# Fitting a minibinder to ribonuclease VapC

The target is ribonuclease VapC from the TACK group of archaea: MPVRRESTIFVDTSAFYALEVESDVNHEAAREFLKELREGRYGTLLTTDYVLDETLTPLRLRYGVRAALEFLEKLRESASIRVVWVDEVVFEKALEYFERDEGRRWSFTDCTSFAVMELLGVEHAFAFDEDFERAGFARHP

The starting design is a 94-residue minibinder: QIASSDSEDSIAGLNNEAYRKGELTRAELDRAFHAEVIEGSYDQIFVAAEKVGEAAEEYLEAPDAGSAKTLRELLRAIRSYLLAIDYYEELLNQ

The two are predicted to dock like this:
């Protein structure tokens, strides 16, 4: 069965972090939106290894390596999360985003996220980062 | 505080029927991604190619940095999508 494009949502670092860290200001909003995801409202979940890198680092530094590894275990146990590894194609498309004047504060990780979303035709993002809206995507919650 | 790993309120509990990750190998997921990008890239090349003629006319009628940039960006986009197709078709044939 091919992956269906119209039923996919991209998950950003800010969403993963908000779910994992109870003290995060967005924790409750992320938990509430997770209920919609569990109901299948947006279909499959999509992220990248760059997003995982960006998530793992602060979890380890602030809460220890055990916390970071437990996050990975949760991710691997999920049947709904697809991880795309940034390759040369994604990297080059991300550079096109990175060069844009309107995105001058976009991190390179954000640009790889925008690249994967464009390449796969994914419109929706689970994120608390306003840059997804600035890049033209529909940010949730 | 780190949220509990066993909670229904964690990402570990995500299991929607729209996606069957556990039934596909990593290689199958990668091949699906590559095929999806190839298909979309053909569409994007078609869209960009339709714009090239207009952009070229604008540049030739009023050569300036803006019209040159527009044309250059369209050509770069076409090249980018061709490279994506070539790269992923090679991987799919392995």

The binder's opening loop crosses a hydrophobic patch around target Phe16, Leu34 and Phe71, bordered by arginines and a lysine. Its helices reach toward target Val89 and Leu120. Below, residues belong to the binder unless marked as the target's.

However plausible, all structures and binding effects here are computed, not measured.

## The helices and a loop salt bridge

Q: Phe33, in helix 2, rests against target Val84, Val90 and Leu120. What does Phe33 to Trp do to affinity?

A: It reduces predicted affinity, and the mutant cannot be placed reliably. The larger ring may not fit among these side chains.

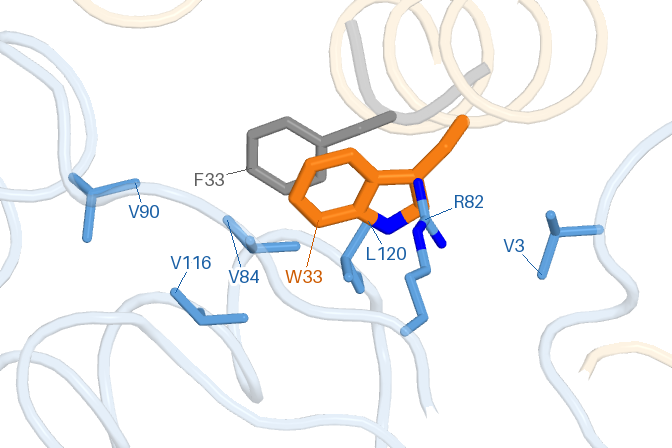
Phe33 to Trp near target Val84, Val90 and Leu120, with the old side chain gray, the new one orange and target residues blue. Only one of the repeated predictions is pictured each time, with dashes for its possible hydrogen bonds; the text goes by what most predictions agree on, which may be fewer bonds.

Q: Tyr19 in helix 1 touches target Thr44, Ala79 and Ser80. Tyr88 in helix 3 hydrogen-bonds to target Asp87 and touches target Val89. Is binding worse or better with Tyr19 to Trp plus Tyr88 to Leu?

A: Predicted binding is worse, with no clear docking position. Leucine cannot make that hydrogen bond, but either swap could be responsible.

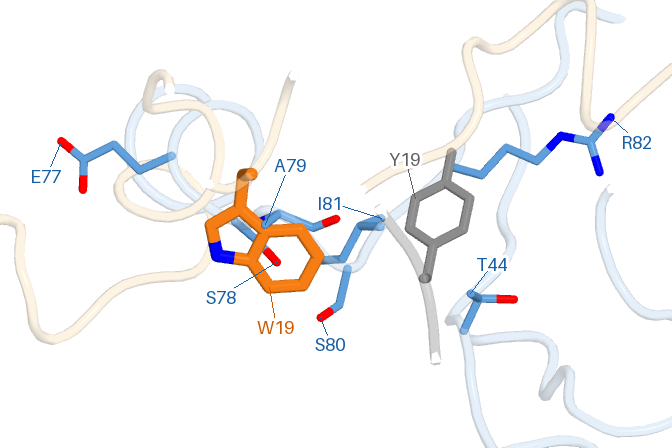
Tyr19 to Trp near target Thr44, Ala79 and Ser80.

Q: Tyr81, in helix 3, lies against target Lys93 and hydrogen-bonds to target Glu118. Good or bad for binding: Tyr81 to His?

A: Bad, as modelled, and the placement is uncertain. Histidine may be too short to serve both partners.

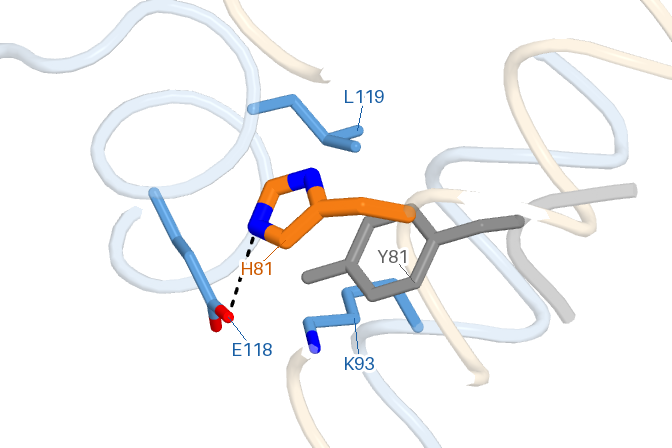
Tyr81 to His near target Lys93 and Glu118.

Q: The loop's Asp9 forms a salt bridge with target Arg31. Can Asp9 to Lys be regarded as beneficial?

A: No, it is predicted to be detrimental, and no dependable complex emerges. The reversed charge probably turns attraction into repulsion.

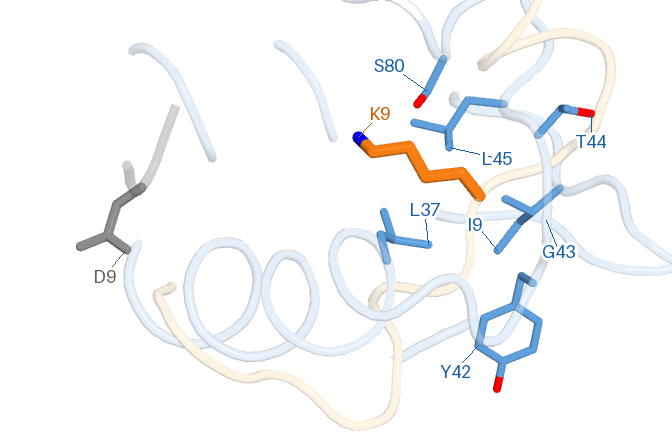
Asp9 to Lys, overlaid on the earlier pose, near target Leu37, Tyr42 and Leu45.

Q: Ala32 in helix 2 grazes target Arg82, while Glu90 in helix 3 has no lasting target contact. What should we expect from Ala32 to Gln plus Glu90 to Arg?

A: Stronger binding is predicted, making this the best design so far. Gln32 still only grazes target Arg82 and Arg90 has no steady partner, so contacts neither explain the gain nor single out a swap.

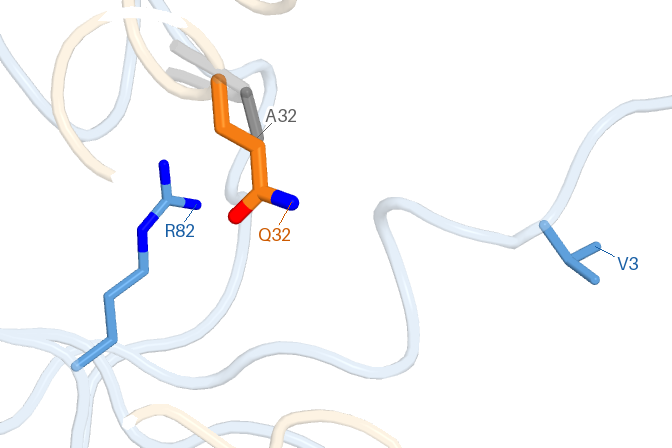
Ala32 to Gln near target Val3 and Arg82.

Q: Phe33 still sits on target Val84, Val90 and Leu120. What does Phe33 to Glu do to affinity?

A: Predicted affinity falls sharply, leaving no trustworthy arrangement. Burying a charge among hydrophobic residues is probably costly.

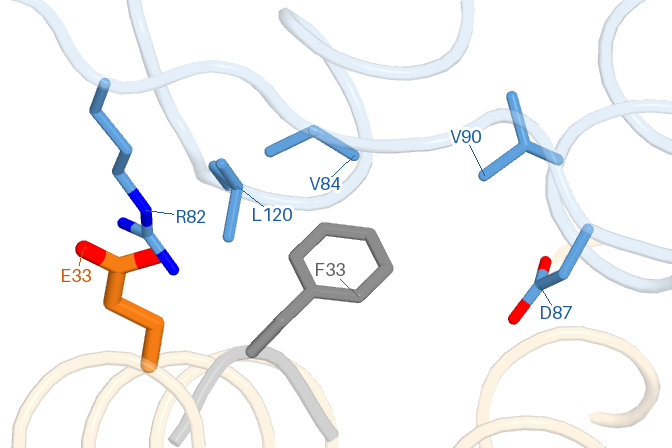
Phe33 to Glu, overlaid on the earlier pose, near target Val84, Val90 and Leu120.

## The loop's middle and the helix faces

Q: In the loop, Glu8 hydrogen-bonds through its backbone to target Arg38. Is binding worse or better with Glu8 to Lys?

A: Far worse in the prediction, with no settled binding mode. Lysine offers the same backbone, so positive charge near the arginine is the likelier problem.

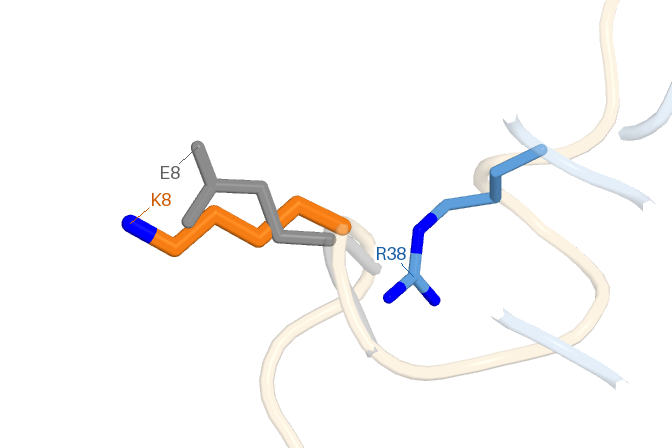
Glu8 to Lys near target Arg38.

Q: Tyr87, in helix 3, leans on target Glu88 and Val89. Good or bad for binding: Tyr87 to Phe?

A: Good, as computed, and Phe87 joins the best design so far. It touches the same residues, suggesting that the ring does the work and the hydroxyl is dispensable.

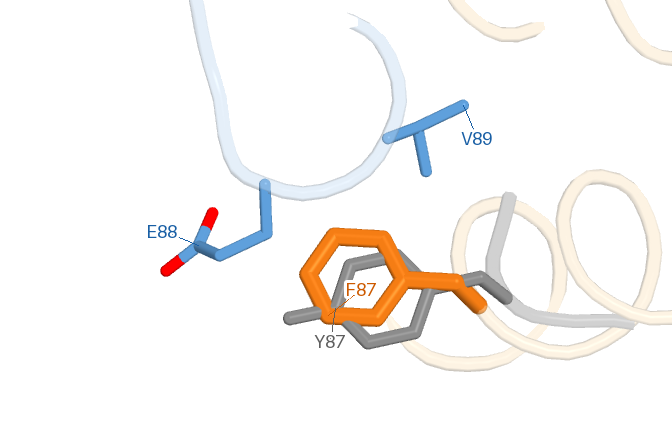
Tyr87 to Phe near target Glu88 and Val89.

Q: The loop's Ser10 brushes target Leu34, Arg38 and Lys74. Is Ser10 to Ala beneficial?

A: No, modelled binding suffers. Alanine retains faint contact with only the first two. A small polar side chain may suit this loop better, though the contacts say little.

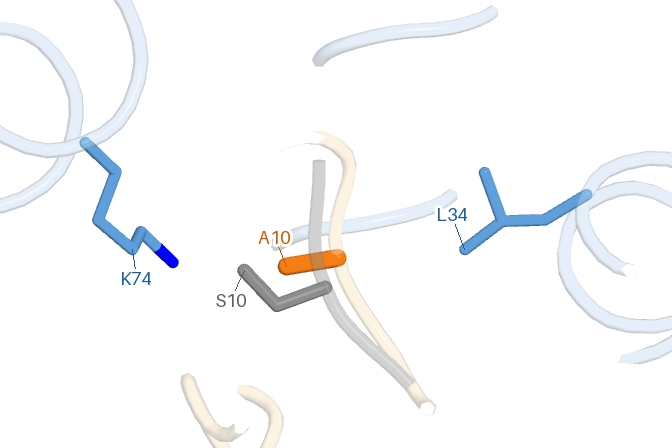
Ser10 to Ala near target Leu34 and Lys74.

Q: Ile11 in the loop nestles against target Phe16, Leu19 and Ile81, and Val37 in helix 2 meets target Leu119. What would you expect from Ile11 to Leu plus Val37 to Leu?

A: Much weaker predicted binding, without a credible docked structure. Both swaps preserve hydrophobicity, so shape probably matters, but this mutant cannot tell us where.

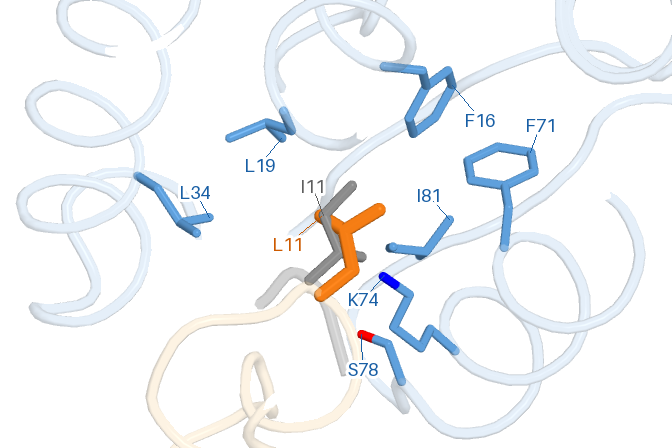
Ile11 to Leu near target Phe16, Leu19 and Ile81.

Q: Glu8 now just skims target Arg38, and Ser10 skims target Leu34, Arg38 and Lys74. What does Glu8 to Asp plus Ser10 to Leu do to affinity?

A: It lowers computed affinity. Asp8 forms a salt bridge with target Lys74, Leu10 meets target Leu34, and Arg76 meets target Glu96. However, Asp9 loses its bridge to target Arg31, Ile11 leaves target Ile81, and Ala12 leaves target Lys74. Those losses may outweigh the gains.

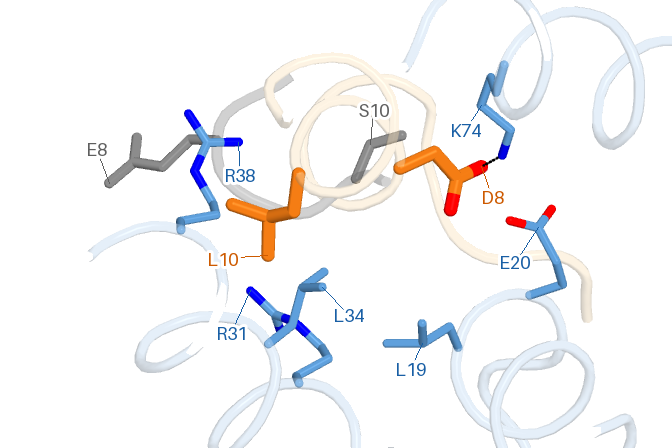
Glu8 to Asp and Ser10 to Leu near target Leu34, Arg38 and Lys74.

Q: Lys21, in helix 1, hydrogen-bonds to the backbone of target Leu75, Ser78 and Ile81. Is binding worse or better with Lys21 to Leu?

A: Neither: predicted binding is about the same, so Lys21 stays. Leucine lies against target Thr44, Ser80, Ile81 and Arg82. Ala84 gains contact with target Val89, while Asn16 loses target Tyr42 and Gly43. New packing may offset the lost hydrogen bonds.

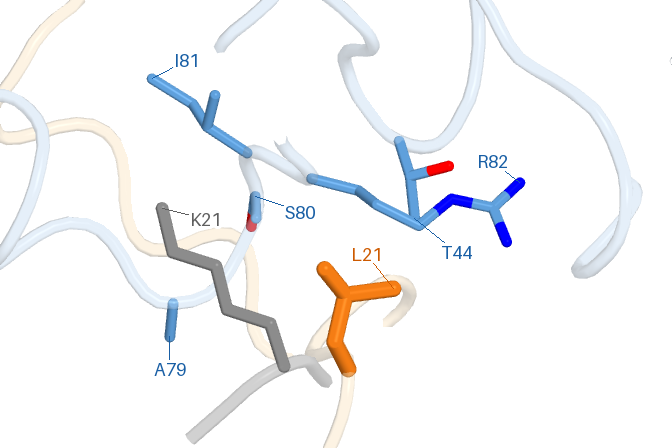
Lys21 to Leu near target Thr44, Ile81 and Arg82.

## The amino terminus

Q: Ile2 tucks against target Tyr63 and Ala67. Good or bad for binding: Ile2 to Leu?

A: Bad, by prediction. Leucine keeps only the tyrosine contact. Elsewhere, Tyr19 gains target Ala79 and Asn16 loses target Tyr42 and Gly43. Isoleucine's branching may fit this spot better.

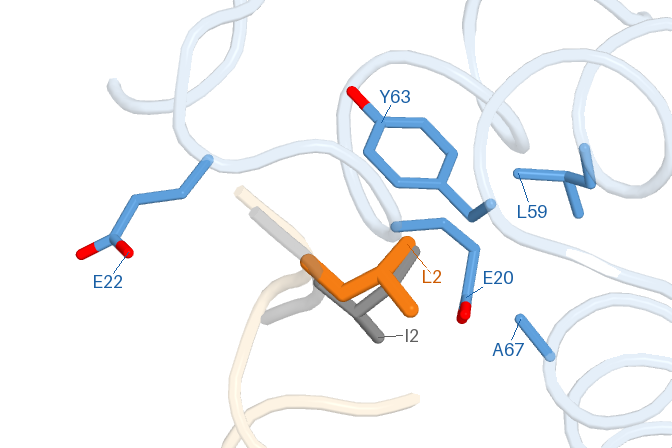
Ile2 to Leu near target Tyr63 and Ala67.

Q: At that same patch of target Tyr63 and Ala67, can Ile2 to His be considered beneficial?

A: No, it is predicted to be very harmful, and the binder's position is unresolved. A flat, polar ring probably substitutes poorly for a branched hydrocarbon.

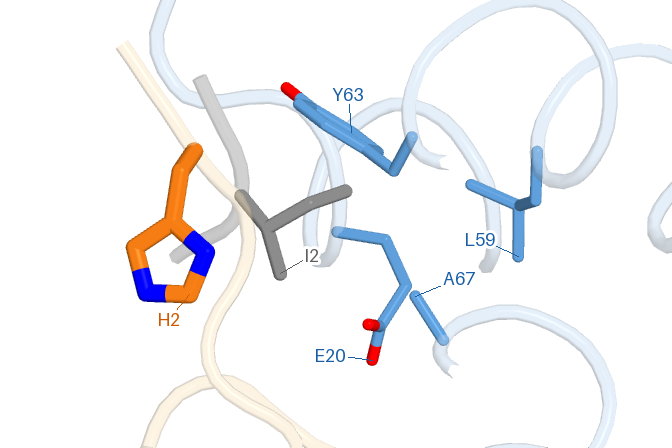
Ile2 to His near target Leu59, Tyr63 and Ala67.

## Along helices 1 and 2

Q: Lys51, in helix 2, has no consistent partner on the target. What, if anything, should Lys51 to Arg do?

A: It is expected to weaken binding greatly, and no reliable complex appears. The charge is preserved, and the contacts offer no explanation.

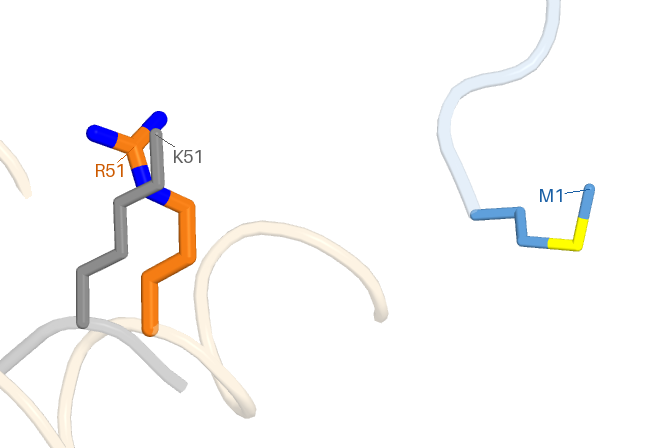
Lys51 to Arg near target Met1.

Q: Ala18, in helix 1, touches target Gly43. What does Ala18 to Val do to affinity?

A: It raises predicted affinity, and Val18 is carried forward. Valine itself makes no steady target contact. Instead, Ile11 gains target Phe71, and Asn15 touches target Ser78 and hydrogen-bonds to the backbone of target Glu77. Leu14 loses its bond to target Ser78, and Asn16 loses target Tyr42 and Gly43. The benefit may come indirectly, from the loop resettling.

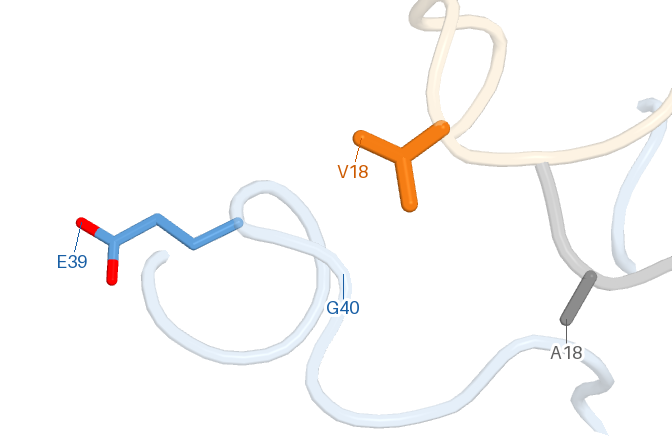
Ala18 to Val near target Glu39 and Gly40.

Q: Ala35, in helix 2, makes no sustained target contact. Is binding worse or better with Ala35 to Gln?

A: Worse, as modelled. Glutamine finds no partner either. Asn16, Leu29 and Asp43 gain contacts, but Asn15 loses its hold on target Glu77, Ser78 and Ala79, which might account for the decline.

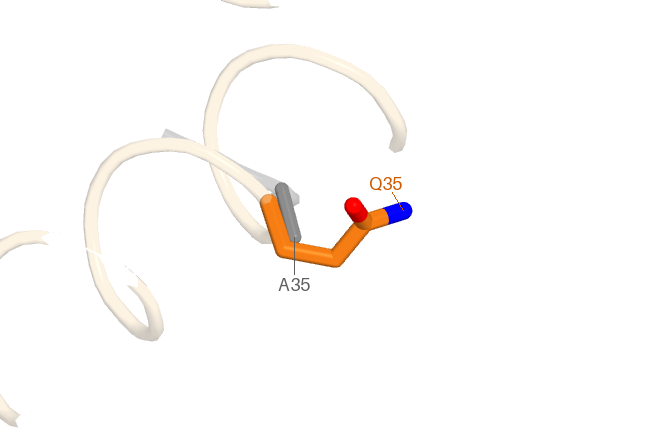
Ala35 to Gln, with no target residue close enough to draw.

Q: Val37 rests on target Leu119. Good or bad for binding: Val37 to Leu alone?

A: Very good, by prediction, and it enters the best design so far. The binder shifts, with Leu37 on target Leu120. Tyr19 and Arg26 meet target Ala79, and Arg26 leaves target Trp85 to hydrogen-bond to the backbone of target Ser78. Phe33 leaves target Val84 and Val90.

The longer side chain seems to favor a different seating. This also casts suspicion on Ile11 to Leu in the earlier pair, although that mutant lacked Val18.

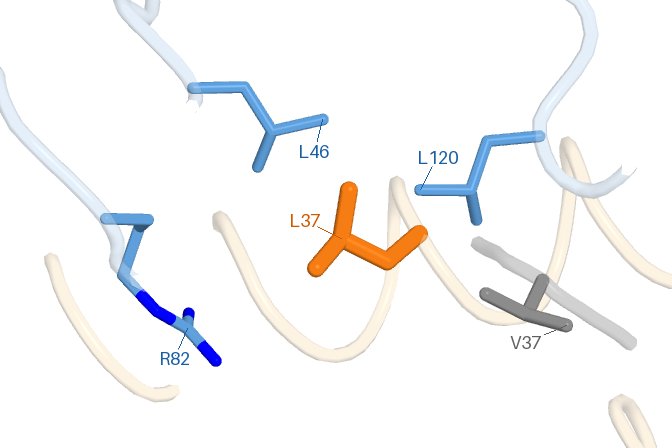
Val37 to Leu near target Leu46, Arg82 and Leu120.

## The loop beside target Lys74

Q: Ser5 makes only glancing contact with target Lys74. Can Ser5 to Leu be regarded as beneficial?

A: No, predicted binding is far worse, with no convincing placement. The loop may need a small or polar residue here.

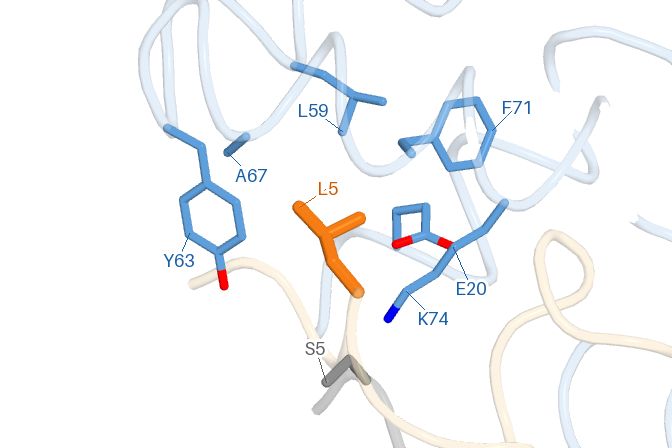
Ser5 to Leu near target Tyr63, Phe71 and Lys74.

## What this target wants

The best design overall combines Ala18 to Val, Ala32 to Gln, Val37 to Leu, Tyr87 to Phe and Glu90 to Arg: QIASSDSEDSIAGLNNEVYRKGELTRAELDRQFHAELIEGSYDQIFVAAEKVGEAAEEYLEAPDAGSAKTLRELLRAIRSYLLAIDFYERLLNQ

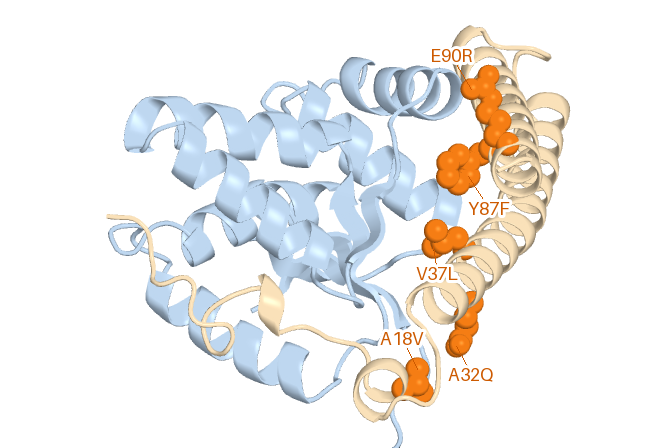
The final complex, with the target pale blue, the binder pale orange and changed side chains as orange spheres.

This design is predicted to bind far better than the start, with a confidently modelled interface.

In the loop, the predictions favor isoleucine at position 2, against target Tyr63 and Ala67, and probably at position 11, against target Phe16 and Phe71. Asp9 supplies the negative charge for target Arg31, and Leu14 covers target Leu34 and Leu37. Backbone hydrogen bonds pin the loop at both ends, and serine is preferred at positions 5 and 10.

On the helices, they favor hydrophobic Leu37 and Phe87 around target Leu120, with Phe87 also covering target Val89, Val90 and Leu119. Arg90 ends up forming salt bridges with target Asp87 and Glu88, though its own contribution is never isolated. Phe33 and Tyr81 outperform their replacements, in comparisons made before the binder shifts.

The predictions argue against lysine at positions 8 and 9, histidine at 2, leucine at 5, and extra bulk or negative charge at 33. They also counsel caution with mild-looking swaps, since even Lys51 to Arg, with no steady target contact to lose, carries a large predicted cost.